The starting design is an 86-residue minibinder that lays its first two helices across a mostly helical surface of its target, an RNA polymerase sigma factor 70 region 4 type 2 domain-containing protein from Aeromicrobium. All structures and binding outcomes here are computed, and none comes from an assay.

Target sequence: MNSTSEQHLQVLDLHGADLHAVASVLTTDPELAEQLVVVAVRTSLPDDDLGRLSGTVVRAWLDGHPEQLETIVPAAPTPLSRLHELPVHQRASLALCRFGGHTYRQAADLLELPAASVADLLTTSLRALHAAPPADGGVTTQAV

Starting binder: SALSYLIRYARVIVKKNFPEAHDILIYILKKLIKISKKHPNDEKRRYFRERYFRDVVDLVKEYSKSSKNSKSTKEVIRYLKEFLSL

Modelled complex:
């Protein structure tokens, strides 16, 4: 086994769970989620921490222009359904800060947003996720 | 588990025919063998084997289809046979 393969496997052993969590916040497509993790691991440097790696996952996702993809219509509500109804920047902020080891300022720098805006996005996202659903399970697709 | 994440990662590596596929498959198979040998009773070894059997066999089959290196493929199959015999 060469040193590059060994280094990639060490990254997976140390950060794999967190990188998959970041990718799962970003997308419902399990193949895309795995491809994003693969991109981050294969392009990693020996000293990359979770912050650098999770930043690569999110940047790779944003470079795929996810706002241009069709809205995914879930067959049934899941715990992840609420996450995937959040706007692109709310999902990215949550993924980076909750799972990806970023401060809200570091996430703001990556997303090119004001830090106060990211703080507001995080607060809004957490409130939306902790809110009790309506009695009929009324998760509503939001128009932009 | 760490094994589930490694298998999911390897599936992409093999499907995309990346050059590190051989090293990653050998690593996964050696890890499976090592864990299987640590189980103290036949029931736990059987459960462990059954849990990963389909995923690992399918992964090696996909690798065998895409790999042009018969020596590399024979080595991967040798480790698979070792795992399945435990």
């Amino acid at each position: 086994m060469n040193s590059t393969s060994e280094q990639h496997l060490q990254v997976l052993d140390l950060h794999g769970a967190d990188l998959h969590a970041v990718a799962s916040v970003l997308t419902t497509d399990p193949e895309l989620a795995e491809q994003l993790v693969v991109v981050a691991v294969r392009t990693s440097l020996p000293d990359d921490d979770l912050g650098r790696l999770s930043g690569t996952v999110v940047r790779a996702w944003l470079d795929g222009h996810p706002e241009q993809l069709e809205t995914i219509v879930p067959a049934a509500p899941t715990p992840l359904s609420r996450l995937h109804e959040l706007p692109v920047h709310q999902r990215a902020s949550l993924a980076l800060c909750r799972f990806g080891g970023h401060t809200y300022r570091q996430a703001a720098d990556l997303l090119e947003l004001p830090a106060a805006s990211v703080a507001d996005l995080l607060t809004t996202s957490l409130r939306a996720l902790h809110a009790a659903p309506p009695a009929d399970g009324g998760v509503t697709t939001q128009a932009v | 588990s760490a094994l589930s994440y490694l298998i999911r990662y390897a599936r992409v590596i093999v499907k995309k025919n990346f050059p590190e596929a051989h090293d990653i498959l050998i690593y996964i198979l050696k890890k499976l063998i090592k864990i299987s040998k640590k189980h103290p009773n036949d029931e736990k070894r059987r459960y462990f084997r059954e849990r990963y059997f389909r995923d690992v066999v399918d992964l090696v089959k996909e690798y065998s289809k895409s790999s042009k290196n018969s020596k590399s493929t024979k080595e991967v199959i040798r480790y698979l046979k070792e795992f399945l015999s435990l």

On binder helix 1, Y5 lies over target G16, A17 and H20, while L6, Y9 and V12 cover a hydrophobic patch formed by target L12, V38 and V41. The binder's R8 and K15 pair with target E34 and E31, respectively. Around the turn between the helices, binder I13, F18 and E20 gather at target R42. Helix 2 then brings D23, I24 and Y27 against the target's N-terminal stretch. Each trial makes substitutions in the parent sequence, meaning the best binder so far.

Trial 1 combines R8→S and Y9→V on helix 1, where R8 forms a salt bridge with target E34 and Y9 rests on target L12, V38 and V41. Computed binding goes down sharply. The variant has no reliable placement on the target, plausibly because two short side chains give up both a charge pair and a broad hydrophobic contact.

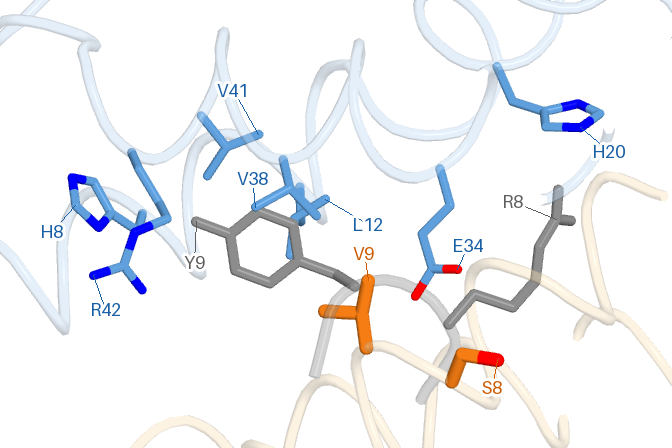
R8→S and Y9→V near target L12, E34, V38 and V41, with old side chains in gray, new ones in orange and target residues in blue. The close-ups each come from a single predicted structure, whose polar contacts are dashed; only those that persist from model to model count as bonds in the text.

Trial 2 makes R8→N at the bridge to target E34, together with K16→M at a lysine that only grazes target Q35. The design ranks far worse, and its position becomes uncertain. Asparagine is neutral and shorter than arginine, so the lost bridge is the likelier cause.

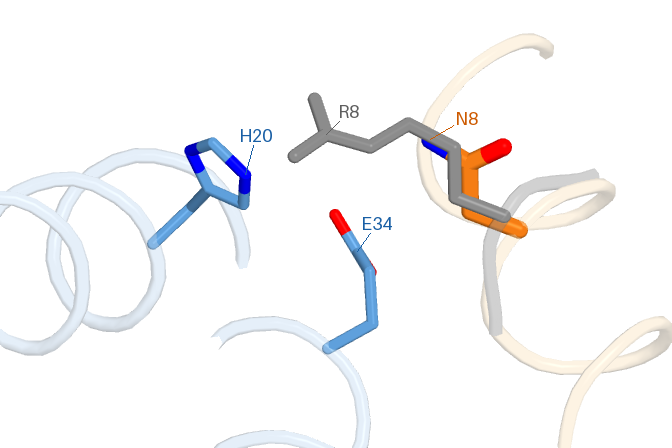
R8→N beside target H20 and E34.

In trial 3, R8→E reverses the charge facing target E34, and F18→L replaces the loop's aromatic ring against target R42. The pair is predicted to impair binding severely, with no convincing bound arrangement. Repulsion between the two glutamates is a reasonable explanation, though losing the ring may contribute.

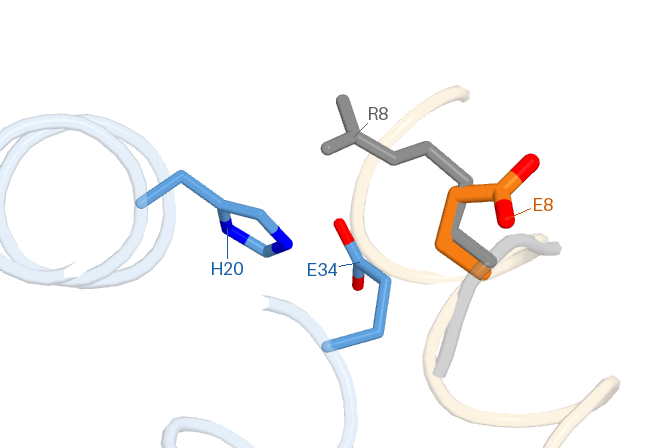
R8→E with target H20 and E34.

Trial 4 moves to helix 2 with E20→W and I24→V. E20 pairs with target R42, and I24 touches target L9. Computed binding falls a long way, and the binder no longer docks in a dependable position. Tryptophan cannot supply the negative charge, and valine probably covers the leucine less well.

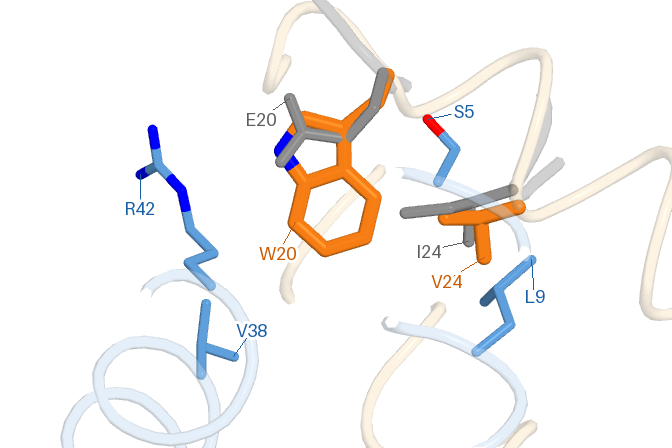
E20→W and I24→V near target L9 and R42.

Trial 5 tests K15→Y and Y27→W. The lysine bridges to target E31, while the tyrosine lies against target M1 and L9 and hydrogen-bonds to target D13. This variant ranks far worse. Y15 finds no lasting partner, W27 keeps the packing without the hydrogen bond, and binder D23 lets go of target S5. Some added packing by binder L6 and Y9 apparently cannot repay these polar losses.

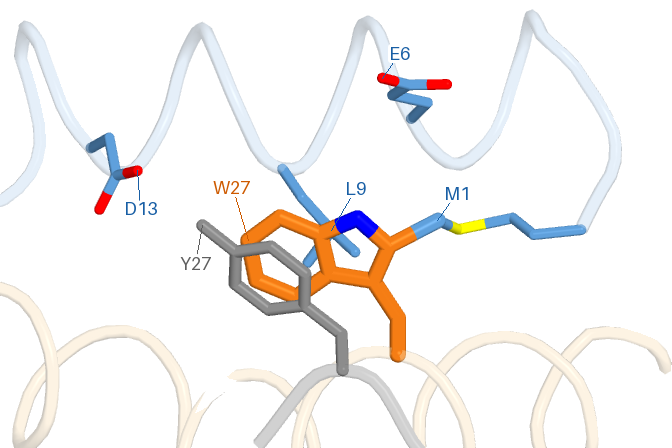
Y27→W among target M1, E6, L9 and D13.

Trial 6 replaces two rings: Y5→E over target G16, A17 and H20, and F18→M against target R42. Computed binding drops steeply. Both new side chains keep the same neighbours, but the bridge to target E34 passes from binder R8 to R11, I13 leaves target R42, and D23 loses its hydrogen bond to target S5. Flexible chains may reach the same residues without covering them as a flat ring does.

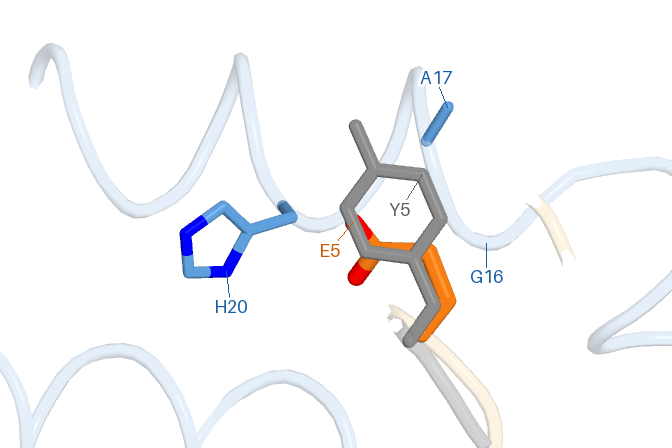
Y5→E over target G16, A17 and H20.

In trial 7, E20→K alters the partner of target R42, and D23→N alters a residue that touches target M1 and hydrogen-bonds to target S5. The prediction is a large impairment of binding, without a trustworthy complex. A lysine facing an arginine probably turns attraction into repulsion.

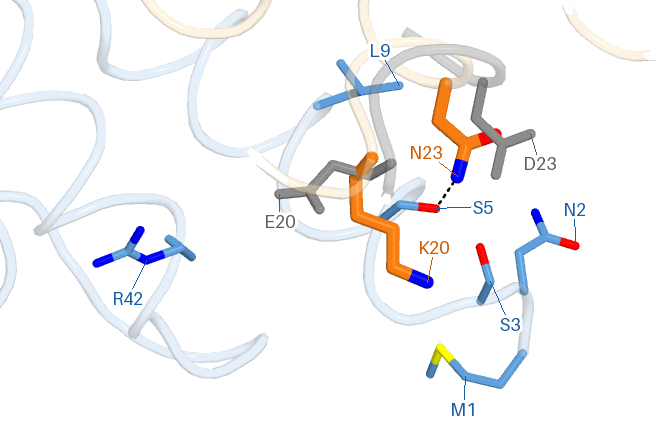
E20→K and D23→N near target M1, S5 and R42.

Trial 8 joins Y9→K, on the patch of target L12, V38 and V41, with Y27→W, beside target M1, L9 and D13. It ranks far worse and cannot be placed with confidence. W27 still allowed docking in trial 5, which casts suspicion on putting a charge against the hydrophobic patch.

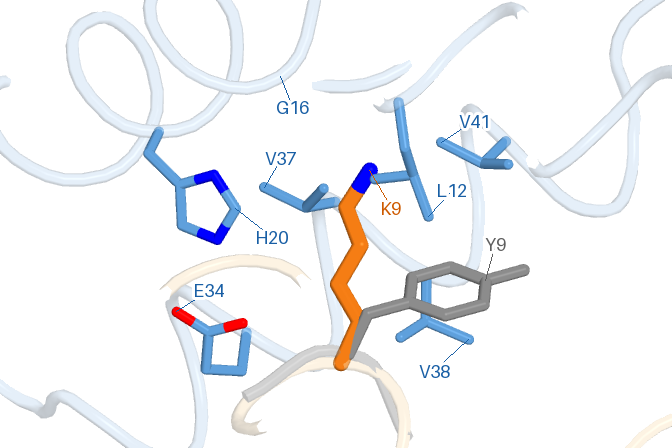
Y9→K, laid onto the parent's pose, near target L12, V38 and V41.

Trial 9 makes L6→V and I24→L, at residues touching target L12 and L9, respectively. Computed binding is essentially unchanged, and the starting design remains the parent sequence. Both new residues touch target L9. Binder R8 gains a hydrogen bond to target H20 while D23 and Y27 lose theirs, so these modest aliphatic swaps seem tolerated without net benefit.

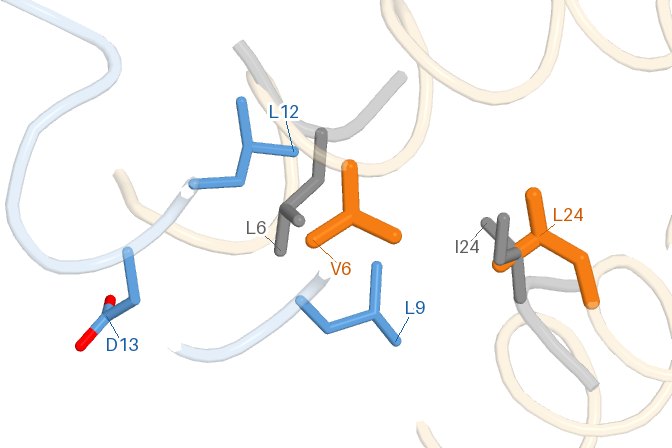
L6→V and I24→L beside target L9, L12 and D13.

Trial 10 introduces D23→E and K31→R on helix 2. D23 contacts target M1 and S5, whereas K31 has no consistent partner. Computed binding goes up, and this becomes the parent sequence. E23 hydrogen-bonds to target S3 and S5, and R31 forms a salt bridge with target D13, which loses its bond to binder Y27. On helix 1, R8 adds a hydrogen bond to target H20. Both substitutions preserve charge while extending reach, which may explain the gain, although their shares cannot be separated here.

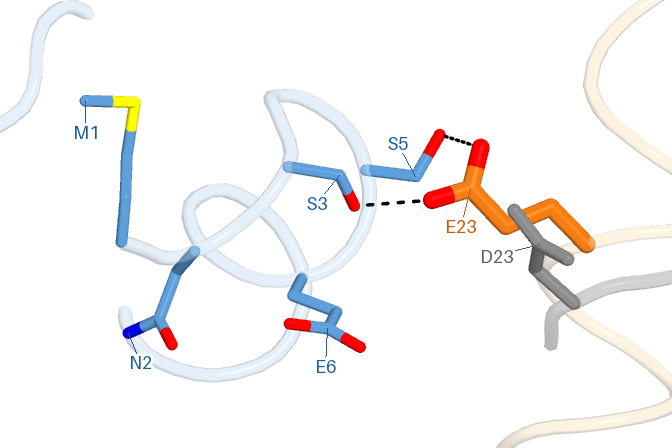
D23→E beside target M1, S3 and S5.

Trial 11 applies R8→H and E20→M. R8 now engages target H20 as well as E34, and E20 still pairs with target R42. The variant ranks far worse, and no credible docking emerges. Removing two salt bridges at once is the likely reason.

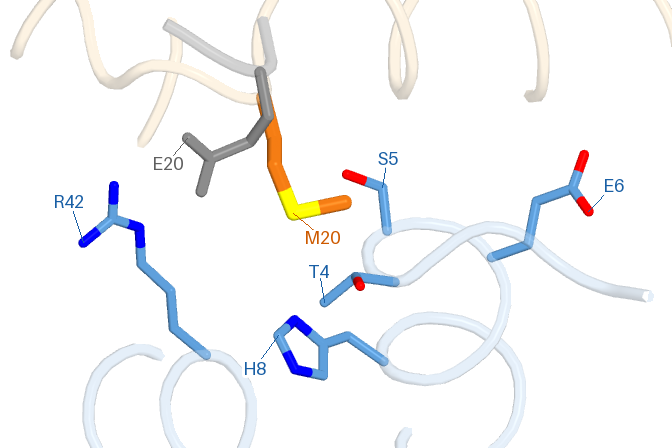
E20→M, superimposed on the parent's pose, near target S5, H8 and R42.

In trial 12, K15→S changes the partner of target E31, and F18→R changes the ring against target R42. These are predicted to impair binding greatly, leaving the binder's position unresolved. Serine cannot keep the salt bridge, and the new arginine probably repels the target's.

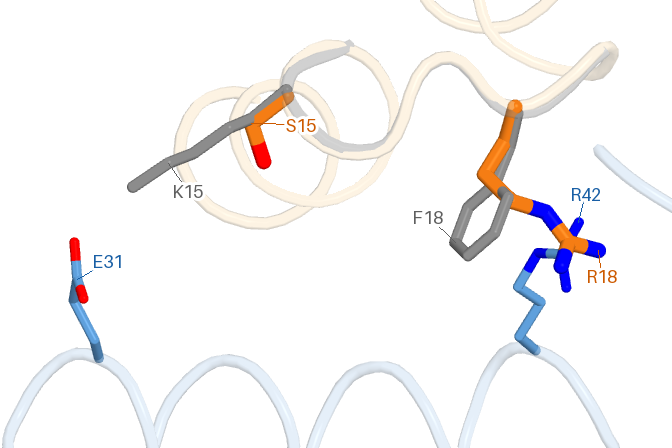
K15→S and F18→R, overlaid on the parent's pose, with target E31 and R42.

Trial 13 combines I13→V, at a residue now just brushing target V38 and R42, with the reversion E23→D at target S3 and S5. The ranking is about level, so the parent sequence stays. V13 makes no persistent contact, D23 hydrogen-bonds to target S5 and the backbone of target N2, and Y27 regains its bond to target D13. Either acid seems workable at position 23, hinting that R31 mattered more in trial 10.

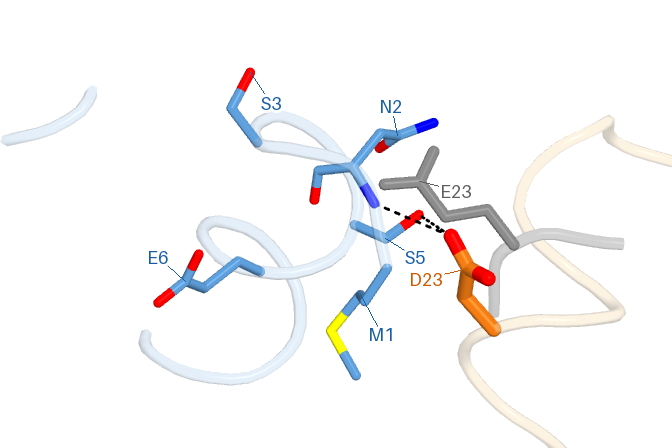
E23→D near target M1, N2, S3 and S5.

Trial 14 pairs Y9→M with Y27→W. Y9 sits among target L9, L12, V38 and V41, and Y27 lies on target E6 and L9. Computed binding goes down heavily, and the complex is poorly defined. Hydrophobicity alone may not replace the shape of the ring at position 9, though W27 could share the blame.

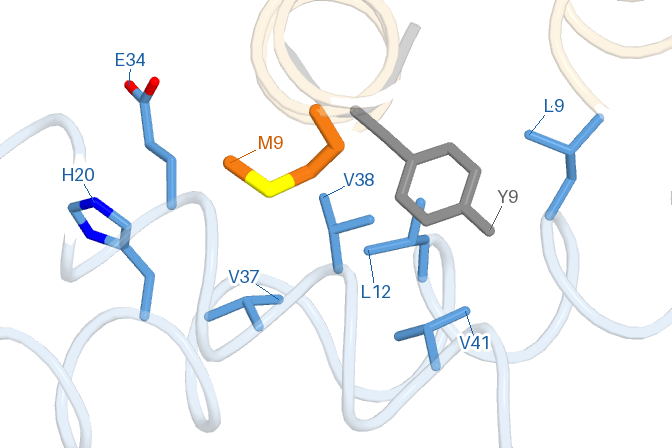
Y9→M among target L9, L12, V38 and V41.

Trial 15 makes K16→T, at a glancing contact with target Q35, and I24→Y, against target L9. The result ranks far worse and has no dependable bound geometry. Since leucine was tolerated at position 24, tyrosine may simply be too bulky there, but the effect of T16 is unknown.

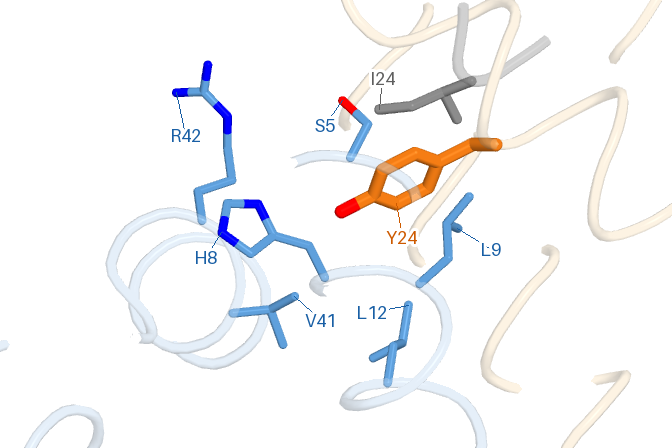
I24→Y near target S5, H8, L9 and L12.

Trial 16 brings in A2→S, where alanine scarcely reaches target D13, and Y27→L, where tyrosine rests on target E6 and L9. The pair is predicted to improve binding, and both substitutions enter the parent sequence. S2 hydrogen-bonds to target D13, L27 fits against target S5, E6 and L9, and I24 also reaches target S5. Y27 had already lost its hydrogen bond in the parent, so a compact leucine may do the remaining job while serine gives the aspartate another partner.

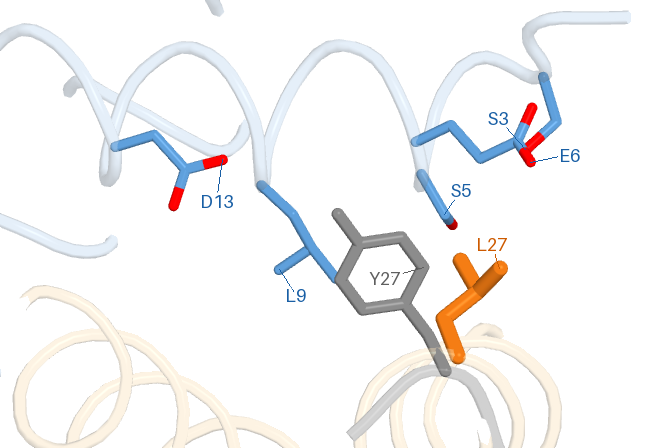
Y27→L against target S5, E6 and L9.

In trial 17, S2→F replaces that hydrogen-bond donor to target D13, and I13→E replaces a side chain that lies against target R42 in this parent. Computed binding goes down markedly. F2 hardly meets the aspartate, although E13 does form a salt bridge with the arginine. The new bridge apparently cannot offset the lost hydrogen bond, the cost of a charge beside the hydrophobic patch, or both.

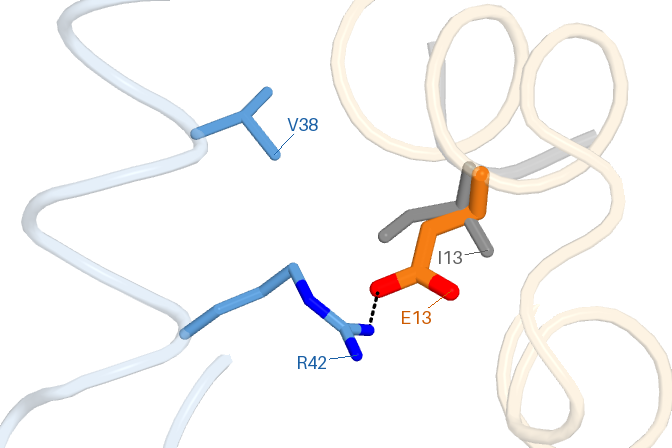
I13→E beside target V38 and R42.

Trial 18 tests F18→E, at the ring on target R42, with R31→V, at the bridge to target D13. The design ranks worse. E18 keeps the contact with the arginine and adds a salt bridge, while V31 makes no stable contact. The new charge pair seems worth less than the ring and the old bridge together.

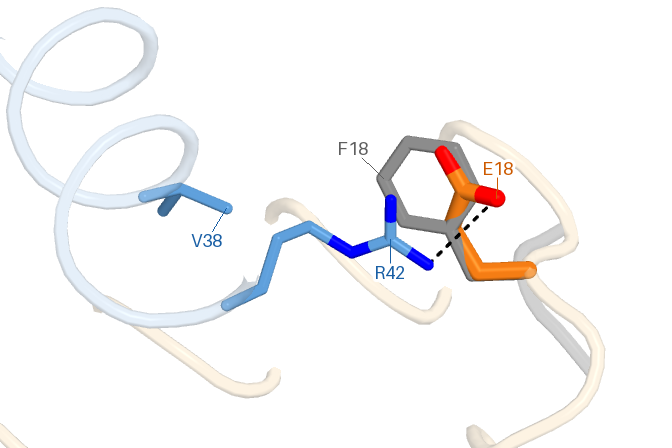
F18→E next to target V38 and R42.

The best design is therefore the one from trial 16, carrying A2→S, D23→E, Y27→L and K31→R. It ranks far better than the start, and its interface is predicted with confidence.

Final binder: SSLSYLIRYARVIVKKNFPEAHEILILILKRLIKISKKHPNDEKRRYFRERYFRDVVDLVKEYSKSSKNSKSTKEVIRYLKEFLSL

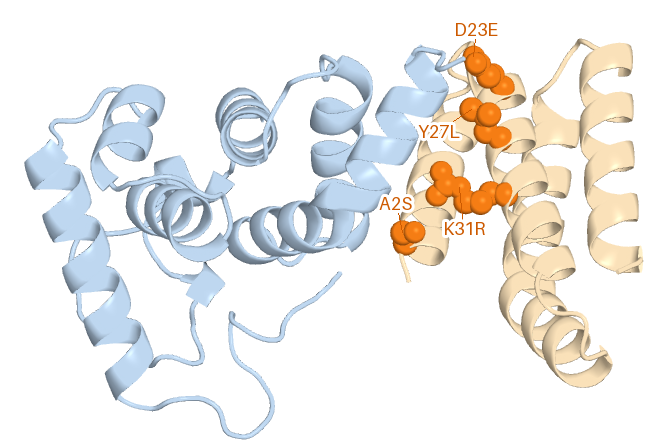
The whole final complex, with the target in pale blue, the binder in pale orange and side chains that differ from the start as orange spheres.

The predictions favor a hydrophobic centre ringed by well-matched polar partners, though paired substitutions make each position's role an inference. At the centre, they favor aromatic rings at binder Y9, on the patch around target L12, V38 and V41, and at Y5, over target G16, A17 and H20. Medium-sized aliphatic side chains suit binder positions 6, 24 and 27 around target L9. At the rim, the target's acids are best met by binder R8 for E34, K15 for E31, and R31 with S2 for D13. Target R42 is best served by binder E20 with nonpolar I13 and F18 alongside, and an acid at binder position 23 suits the target's N-terminal serines.

The predictions disfavor replacing binder R8, Y9 or E20, placing like charges face to face, and putting tyrosine at position 24 or tryptophan at 27. They also weigh against trading established packing and polar contacts for one more salt bridge to target R42.